A binder for this site on a DUF86 domain-containing protein from Bradyrhizobium faces a mixed surface: helices and loops that display hydrocarbon, aromatic rings and charges side by side. It must cover the oily parts while finding partners for any polar groups it takes out of water. Here the binder is a nanobody (VHH). All structures and changes in binding are a model's predictions, not laboratory observations.

Target sequence: MAPSKTPAIRLLHIIGEAEAINRALDGVLRMDFEDSWVLQRAVEHGLLIISEAAKSLPSDLKDNAPNVAWRKIETLGNFLRHEYRDVDPELIWSITQDYLPNFLAAVRLLAESLREVESV

Starting nanobody: EVQLVESGGGVVQPGGSLRLSCAASGFTFSESPMSWVRQAPGKGPEWVSSIKSSGLLTLYADSVKGRFTISRDNSKNTLYLQMNSLRPEDTALYYCAKDKGLFLHYYEYSSQGTLVTVSS

Predicted structure:
């Protein structure tokens, strides 16, 4: 098993968390999410994990996916930790619905490109 | 068609302040997240700040956090960037953009930007 700090492992953590968020919200209505303390905490924590994993990636790997807004993702974690009065369920919901799917697709492509480089 | 017109640039000394404006038309501004992106001479575009349509989420690049403030007035279809404590490295052409990606750099531009020069 590769060490837990390798770039490939961090990408898998990001993918896994994004997929877990998607599964947790499958079939969930916005009103149900807004009424669920448990789902809100789980999704917020998943977004924090994604942000921290993105922060730990080497800059040269991030340069291979310049369309990914790595700095915006990294600062999102700071916002969630420090601006808790402004973090409401509607905001979290919109992040998961409007932005997370395209990000997941982009990170999957980056992970595939890393495997190809390592195999050559 | 998306129309964005930036204004408020100019020449200031280090430590000075400027307020940029961006007049928007051709789309539903109140429903669109917006960003400021800058490009220094001889460099690629650099994301500066983003604001969600409601104004509840604001994100900043580390290089400007604490000095710049993004805001919007949805009743006037106008985006703002208040820039304080300006430094020579803030010298760049500043663009506003319709932003479709929190986790991705996915911007629609329509204009030439406004030039900010910070010289000592």
């Amino acid at each position: 098993m590769a060490p837990s700090k390798t770039p490939a492992i961090r990408l898998l953590h990001i993918i896994g968390e994004a997929e877990a968020i998607n599964r947790a919200l499958d079939g969930v209505l916005r009103m149900d999410f807004e009424d669920s303390w448990v789902l809100q905490r789980a999704v917020e924590h998943g977004l924090l994990i994604i942000s921290e994993a993105a922060k730990s990636l080497p800059s040269d790997l991030k340069d291979n996916a310049p369309n990914v807004a790595w700095r915006k993702i990294e600062t999102l974690g700071n916002f969630l930790r420090h601006e808790y009065r402004d973090v409401d369920p509607e905001l979290i919901w919109s992040i998961t619905q409007d932005y997370l799917p395209n990000f997941l697709a982009a990170v999957r492509l980056l992970a595939e490109s890393l495997r190809e480089v390592e195999s050559v | 068609e998306v129309q964005l017109v930036e204004s408020g640039g100019g020449v200031v000394q280090p430590g000075g302040s400027l307020r940029l404006s961006c007049a928007a038309s051709g789309f539903t501004f109140s429903e669109s997240p917006m960003s400021w992106v800058r490009q220094a001479p001889g460099k690629g575009p650099e994301w500066v700040s983003s604001i969600k349509s409601s104004g509840l989420l604001t994100l900043y690049a580390d290089s400007v956090k604490g000095r710049f403030t993004i805001s919007r007035d949805n009743s006037k279809n106008t985006l703002y960037l208040q820039m304080n404590s300006l430094r020579p490295e803030d010298t760049a052409l500043y663009y506003c953009a319709k932003d479709k990606g929190l986790f991705l750099h996915y911007y629609e531009y329509s204009s030439q930007g406004t030039l900010v020069t910070v010289s000592s």

Numbering runs sequentially along each chain, without an antibody scheme, and residues belong to the binder unless marked as the target's. Each candidate is compared with the parent sequence, the best design up to that point.

## Candidate 1

Problem: H105 lies against target N67 and A69, sharing a backbone hydrogen bond with the former. What does H105->V do?

Solution: It is predicted to be harmful. Valine has the same backbone groups, but the model cannot place this candidate reliably, so no contacts are available to explain the loss.

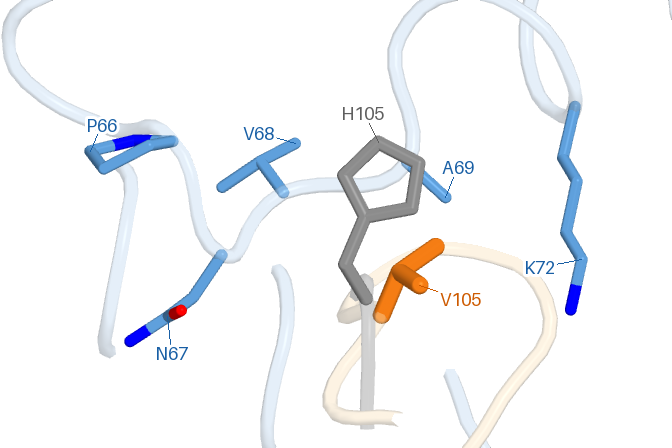
H105->V beside target P66, N67, V68, A69 and K72, with the old side chain gray, the new one orange and target residues blue. Only one of the repeated predictions is pictured each time, with dashes for its possible hydrogen bonds; the description keeps to bonds found in a majority of the models.

## Candidate 2

Problem: P33 only grazes target Y99. How does P33->D fare?

Solution: The candidate is more likely to bind, by the model. Aspartate forms a hydrogen bond with target Y99 that proline's side chain cannot offer, which probably explains the gain. P33->D is carried forward.

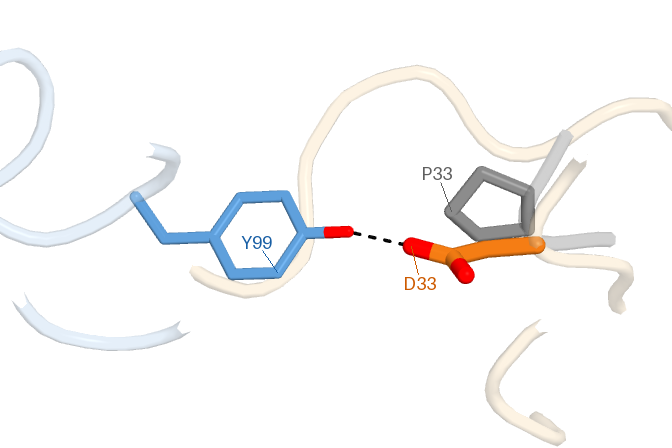
P33->D beside target Y99.

## Candidate 3

Problem: T58 sits at the fringe of the interface, near target F79. Does T58->L matter?

Solution: It is predicted to be harmless, with no real gain. Threonine's contact is faint and leucine makes no lasting one, so the added hydrocarbon seems to go unused. T58 stays.

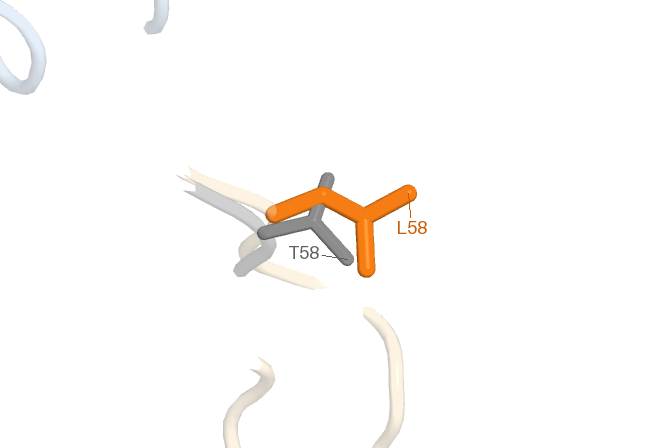
T58->L, with no target residue near enough to draw.

## Candidate 4

Problem: With D33 now present, what is the effect of H105->V?

Solution: The result is inferior by the score. Valine keeps the backbone bond to target N67 and rests against target N67 and A69. Elsewhere, W47 gains target T75 while L57 loses target L76. These mixed changes offer no clear cause, and the parent sequence stands.

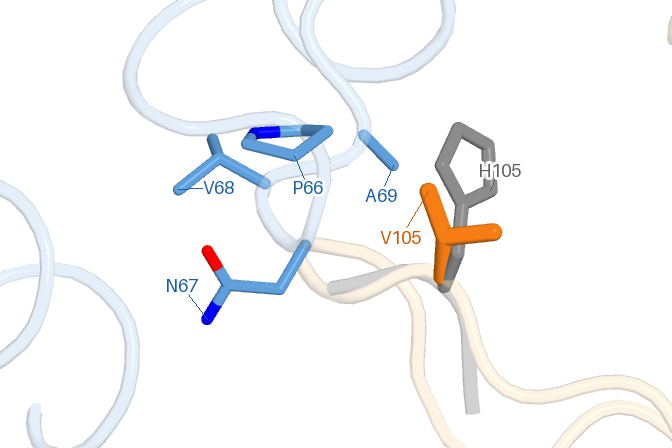
H105->V beside target P66, N67, V68 and A69.

## Candidate 5

Problem: L56 leans on target D88, and L104 on target V68 and N102. What follows from L56->T/L104->I?

Solution: Binding is less likely, by the model. I104 keeps both partners and adds target N67, but T56 only brushes the surface, and L57 loses target L76. Looser packing around position 56 may be responsible, although neither substitution is tested alone.

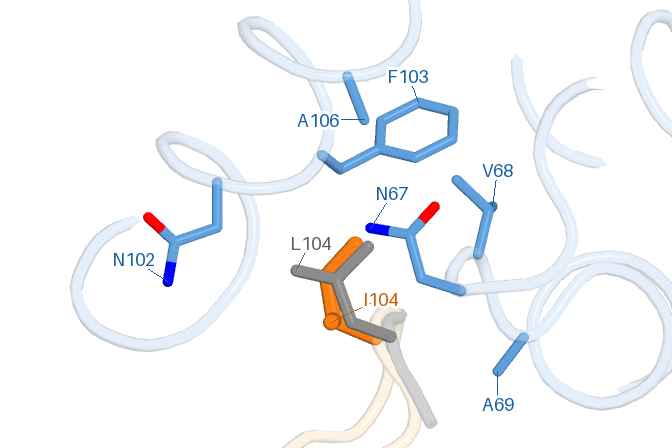
L104->I among target N67, V68, A69, N102, F103 and A106.

## Candidate 6

Problem: Y106, next to H105, has no stable contact with the target. How does H105->V/Y106->D compare with the parent sequence?

Solution: The pair is superior by the score, and both substitutions are kept. V105 meets the target loop just as in candidate 4, which differs only at position 106, so Y106->D accounts for the gain in this setting. Aspartate makes no stable contact either. Longer-range electrostatics or a change in loop shape could contribute, but the contacts do not say.

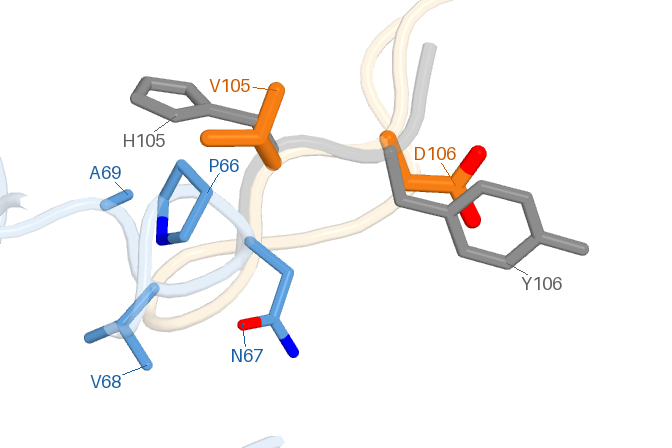
H105->V/Y106->D near target P66, N67, V68 and A69.

## Candidate 7

Problem: L102 rests on target I95 and Y99. What does an aromatic ring, L102->F, do here?

Solution: It is predicted to be harmless but no better. Phenylalanine stays on target Y99, gives up target I95 and makes a backbone hydrogen bond to target K72, which L59 now also touches. The exchange appears even, and L102 remains.

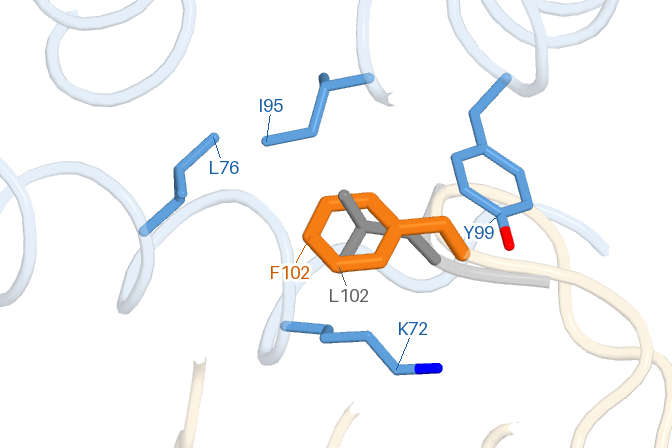
L102->F among target K72, L76, I95 and Y99.

## Candidate 8

Problem: L102->R/L104->S replaces two interface leucines with a charged and a small polar residue. What happens?

Solution: This candidate is far less likely to bind, by the model, and no dependable complex emerges. The leucines cover target I95, Y99, V68 and N102, so lost hydrophobic packing is a plausible cause, though this pair cannot apportion the blame.

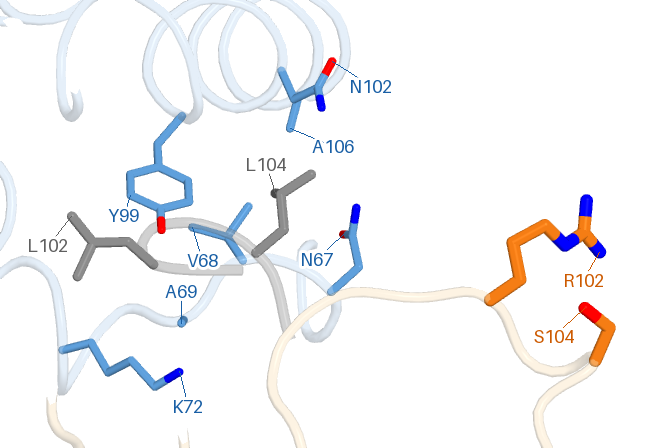
L102->R/L104->S laid onto the parent sequence's pose, near target V68, K72, Y99 and N102.

## Candidate 9

Problem: The backbone of G101 hydrogen-bonds to target K72. What comes of G101->Y?

Solution: It is predicted to be very harmful, and the model finds no convincing bound arrangement. Glycine needs little room and allows unusual backbone angles, so tyrosine may crowd the interface or distort the loop.

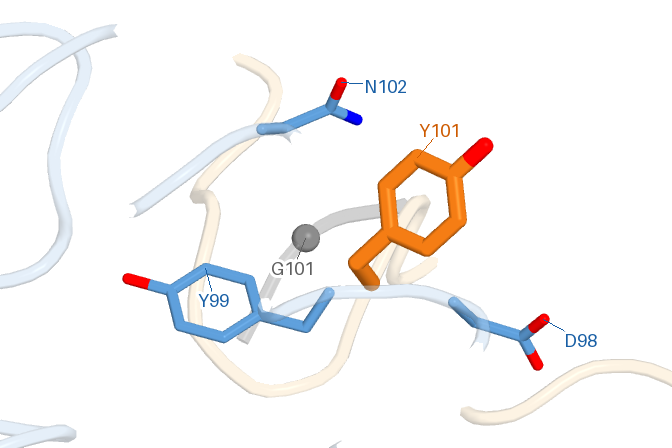
G101->Y near target D98, Y99 and N102.

## Candidate 10

Problem: S35 just reaches target K72. How does the longer side chain of S35->Q fare?

Solution: It is far inferior by the score. Glutamine does hydrogen-bond to target K72, but G101 loses its own bond to that lysine, L102 leaves target I95, and L104 leaves target N102. The new bond seems to come at the cost of the loop's fit.

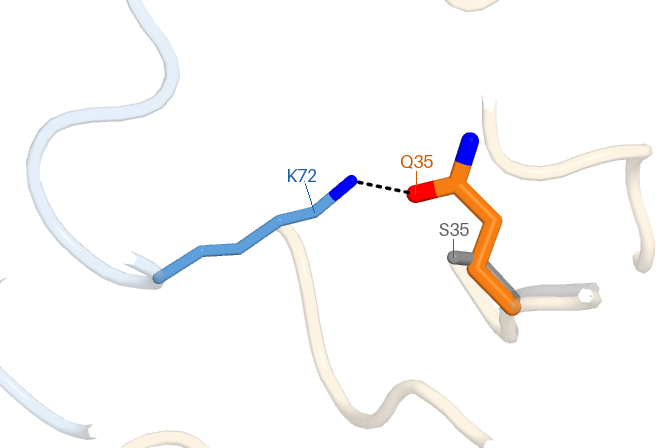
S35->Q beside target K72.

## Candidate 11

Problem: K52 lies against target L91 and hydrogen-bonds to target Y99. What does K52->T do?

Solution: It is predicted to be helpful and joins the parent sequence. Threonine only skims target Y99, but L56 takes over target L91 and L59 reaches target K72. The backbone bond to that lysine passes from G101 to L102, while L102 and F103 release target I95. A shorter side chain may let the neighbors settle better, though the contacts alone do not establish this.

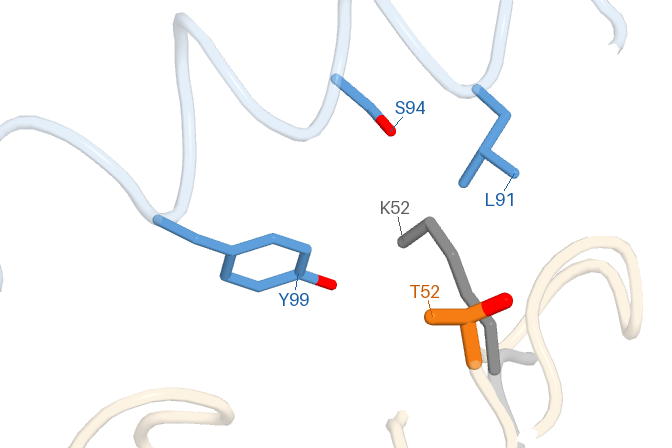
K52->T near target L91, S94 and Y99.

## Candidate 12

Problem: F103 nestles among target K72, I73, L76 and Y99, with a backbone bond to target A69. What is the effect of F103->R?

Solution: Binding becomes much less likely, by the model, which cannot settle on a placement. Arginine presumably struggles to put its charge where a ring sits against mostly nonpolar atoms, next to a lysine.

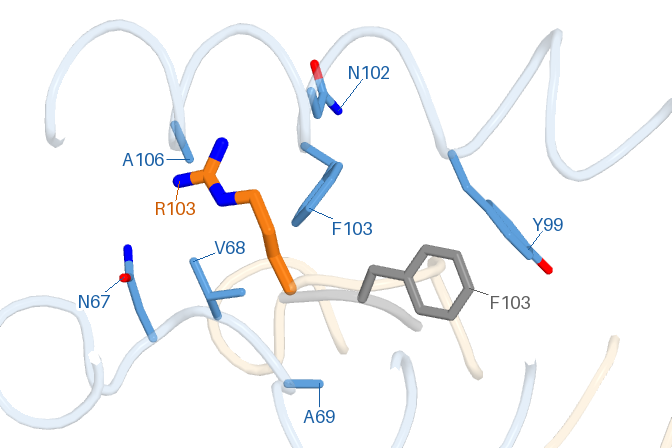
F103->R with target V68, A69, Y99, N102 and F103.

## Candidate 13

Problem: F103->V keeps that position hydrophobic but makes it smaller. How does it compare?

Solution: By the score, it is greatly inferior. Valine retains the backbone bond to target A69 and touches target I73, Y99 and F103, but misses target K72 and L76. L102 also loses its bond to target K72. Hydrophobicity apparently needs the ring's size and shape as well.

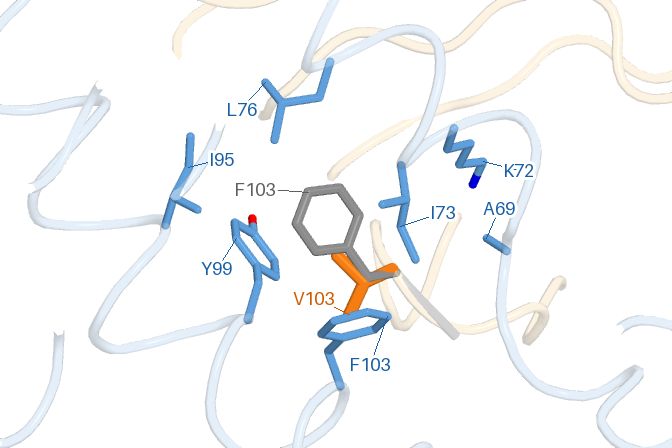
F103->V among target A69, K72, I73, L76, Y99 and F103.

## Candidate 14

Problem: S50 makes only glancing contact with target K72. What does S50->W bring?

Solution: It is predicted to be strongly harmful. Tryptophan presses against target K72 and Y99, L102 and F103 regain target I95, and the backbone bond to target K72 returns from L102 to G101. However, L56 loses target D88 and L57 loses target L76, suggesting that the bulky ring wedges that flank away.

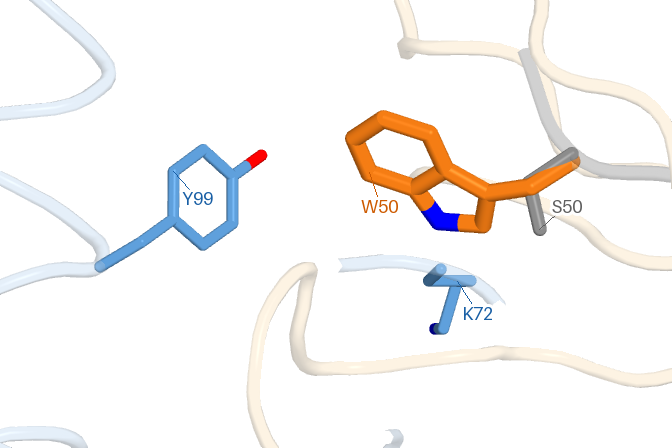
S50->W beside target K72 and Y99.

## Candidate 15

Problem: D33 and L102 both contact target Y99. What follows from D33->I/L102->V?

Solution: The candidate is far less likely to bind, by the model, and its position on the target is uncertain. Isoleucine cannot supply aspartate's hydrogen bond, and valine has less reach than leucine. Either change, or both, could be responsible.

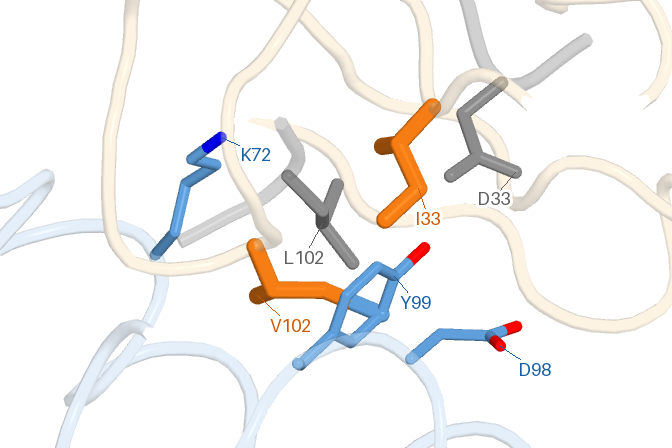
D33->I/L102->V near target K72, D98 and Y99.

## Candidate 16

Problem: L104 covers target V68 and N102. What does L104->S do by itself?

Solution: It is much inferior by the score. Serine abandons both partners and merely brushes target A69 and K72. The hydrogen bonds from V105 to target N67 and from Y107 to target K72 also vanish, so leucine probably steadies this whole stretch.

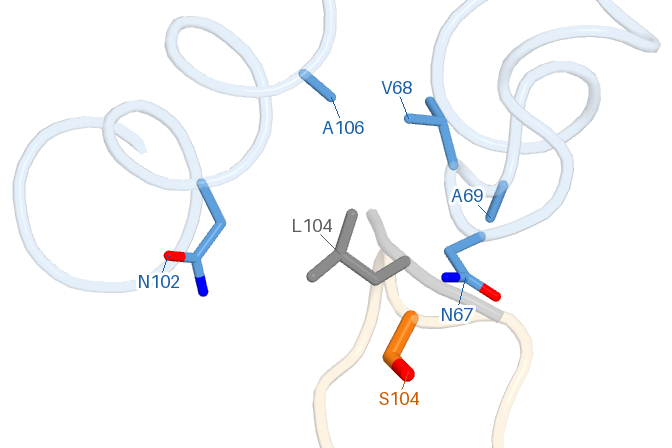
L104->S among target N67, V68, A69, N102 and A106.

## Candidate 17

Problem: L102->V shortens the side chain by one carbon and moves its branch inward. How does it fare alone?

Solution: This substitution is predicted to be very harmful. Packing against target Y99 and the backbone bond to target K72 dwindle to faint touches. Since leucine and phenylalanine both serve, the position seems to need reach, or no branch next to the backbone. This loss could suffice to explain candidate 15.

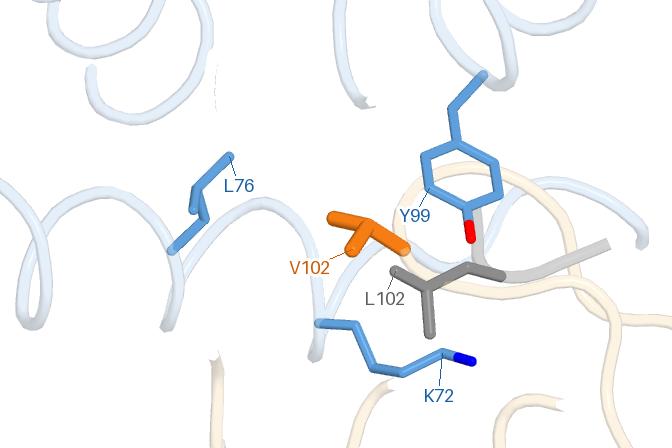
L102->V near target K72, L76 and Y99.

## Candidate 18

Problem: D33->W/T58->L puts hydrophobic side chains at two polar positions. What is the outcome?

Solution: The pair is far inferior by the score. Tryptophan reaches target L91 but forfeits the hydrogen bond to target Y99, and L58 finds no lasting partner. L102 and F103 gain hydrophobic contacts, while L56 and L57 lose packing. Because T58->L is neutral in an earlier parent sequence, D33->W is the likelier cause.

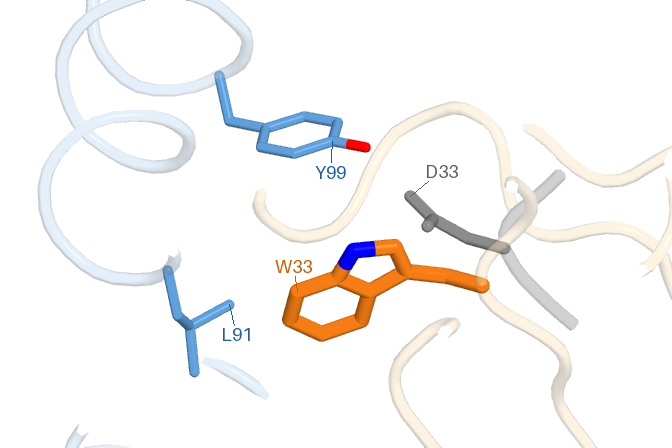
D33->W beside target L91 and Y99.

## Candidate 19

Problem: E31 has no persistent partner on the target. Does removing its charge with E31->S matter?

Solution: The change is predicted to be harmless, without benefit. Serine is no more engaged than glutamate, and the parent sequence keeps E31.

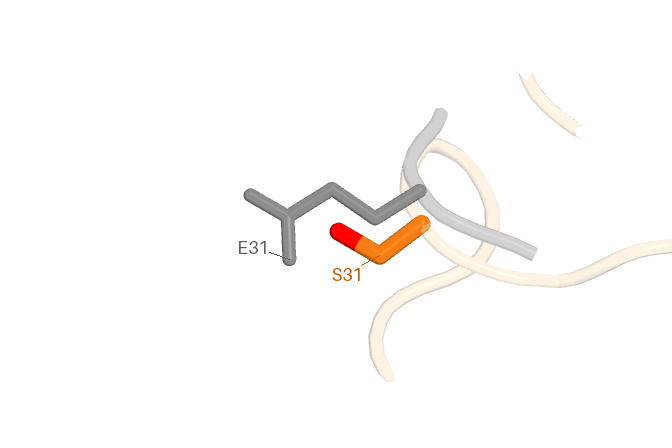
E31->S, with no target residue within drawing range.

## What this target wants

The best design overall is candidate 11, which carries P33->D/K52->T/H105->V/Y106->D. It is far superior to the start by the score, and its interface is predicted with confidence.

Final sequence: EVQLVESGGGVVQPGGSLRLSCAASGFTFSESDMSWVRQAPGKGPEWVSSITSSGLLTLYADSVKGRFTISRDNSKNTLYLQMNSLRPEDTALYYCAKDKGLFLVDYEYSSQGTLVTVSS

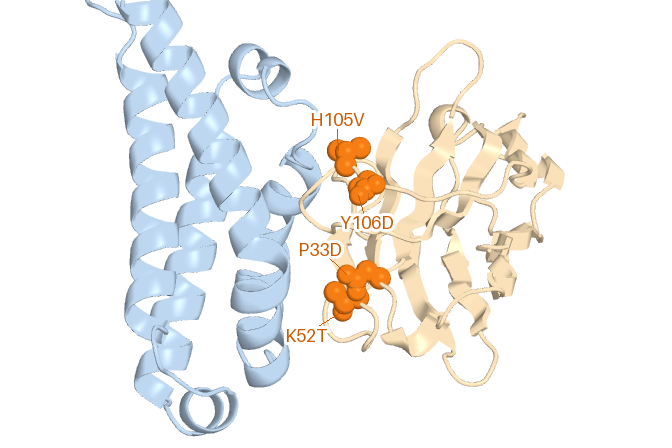
The final complex, with the target pale blue, the binder pale orange and side chains that differ from the start as orange spheres.

The predictions favor a hydrophobic loop at the center of the interface: leucine or phenylalanine at 102 against target Y99, phenylalanine at 103 reaching target I73 and L76, and leucine at 104 on target V68 and N102. Glycine at 101 leads into this stretch, and backbone bonds from F103 and V105 fasten it to target A69 and N67. Valine at 105 is favored only together with aspartate at 106.

Around this center, the modelled complex gives polar groups their partners. D33 hydrogen-bonds to target Y99, while target K72 takes a salt bridge from D99 and hydrogen bonds from Y107 and the L102 backbone. W47, L56, L57 and L59 spread hydrophobic side chains over the adjoining surface, including target T75, F79 and L91.

The predictions also favor small residues at 35, 50 and 52, and are indifferent to the substitutions tried at 31 and 58. They argue against shortening the side chains at 102 to 104 or making them polar, and against bulk that wins a local contact while displacing its neighbors.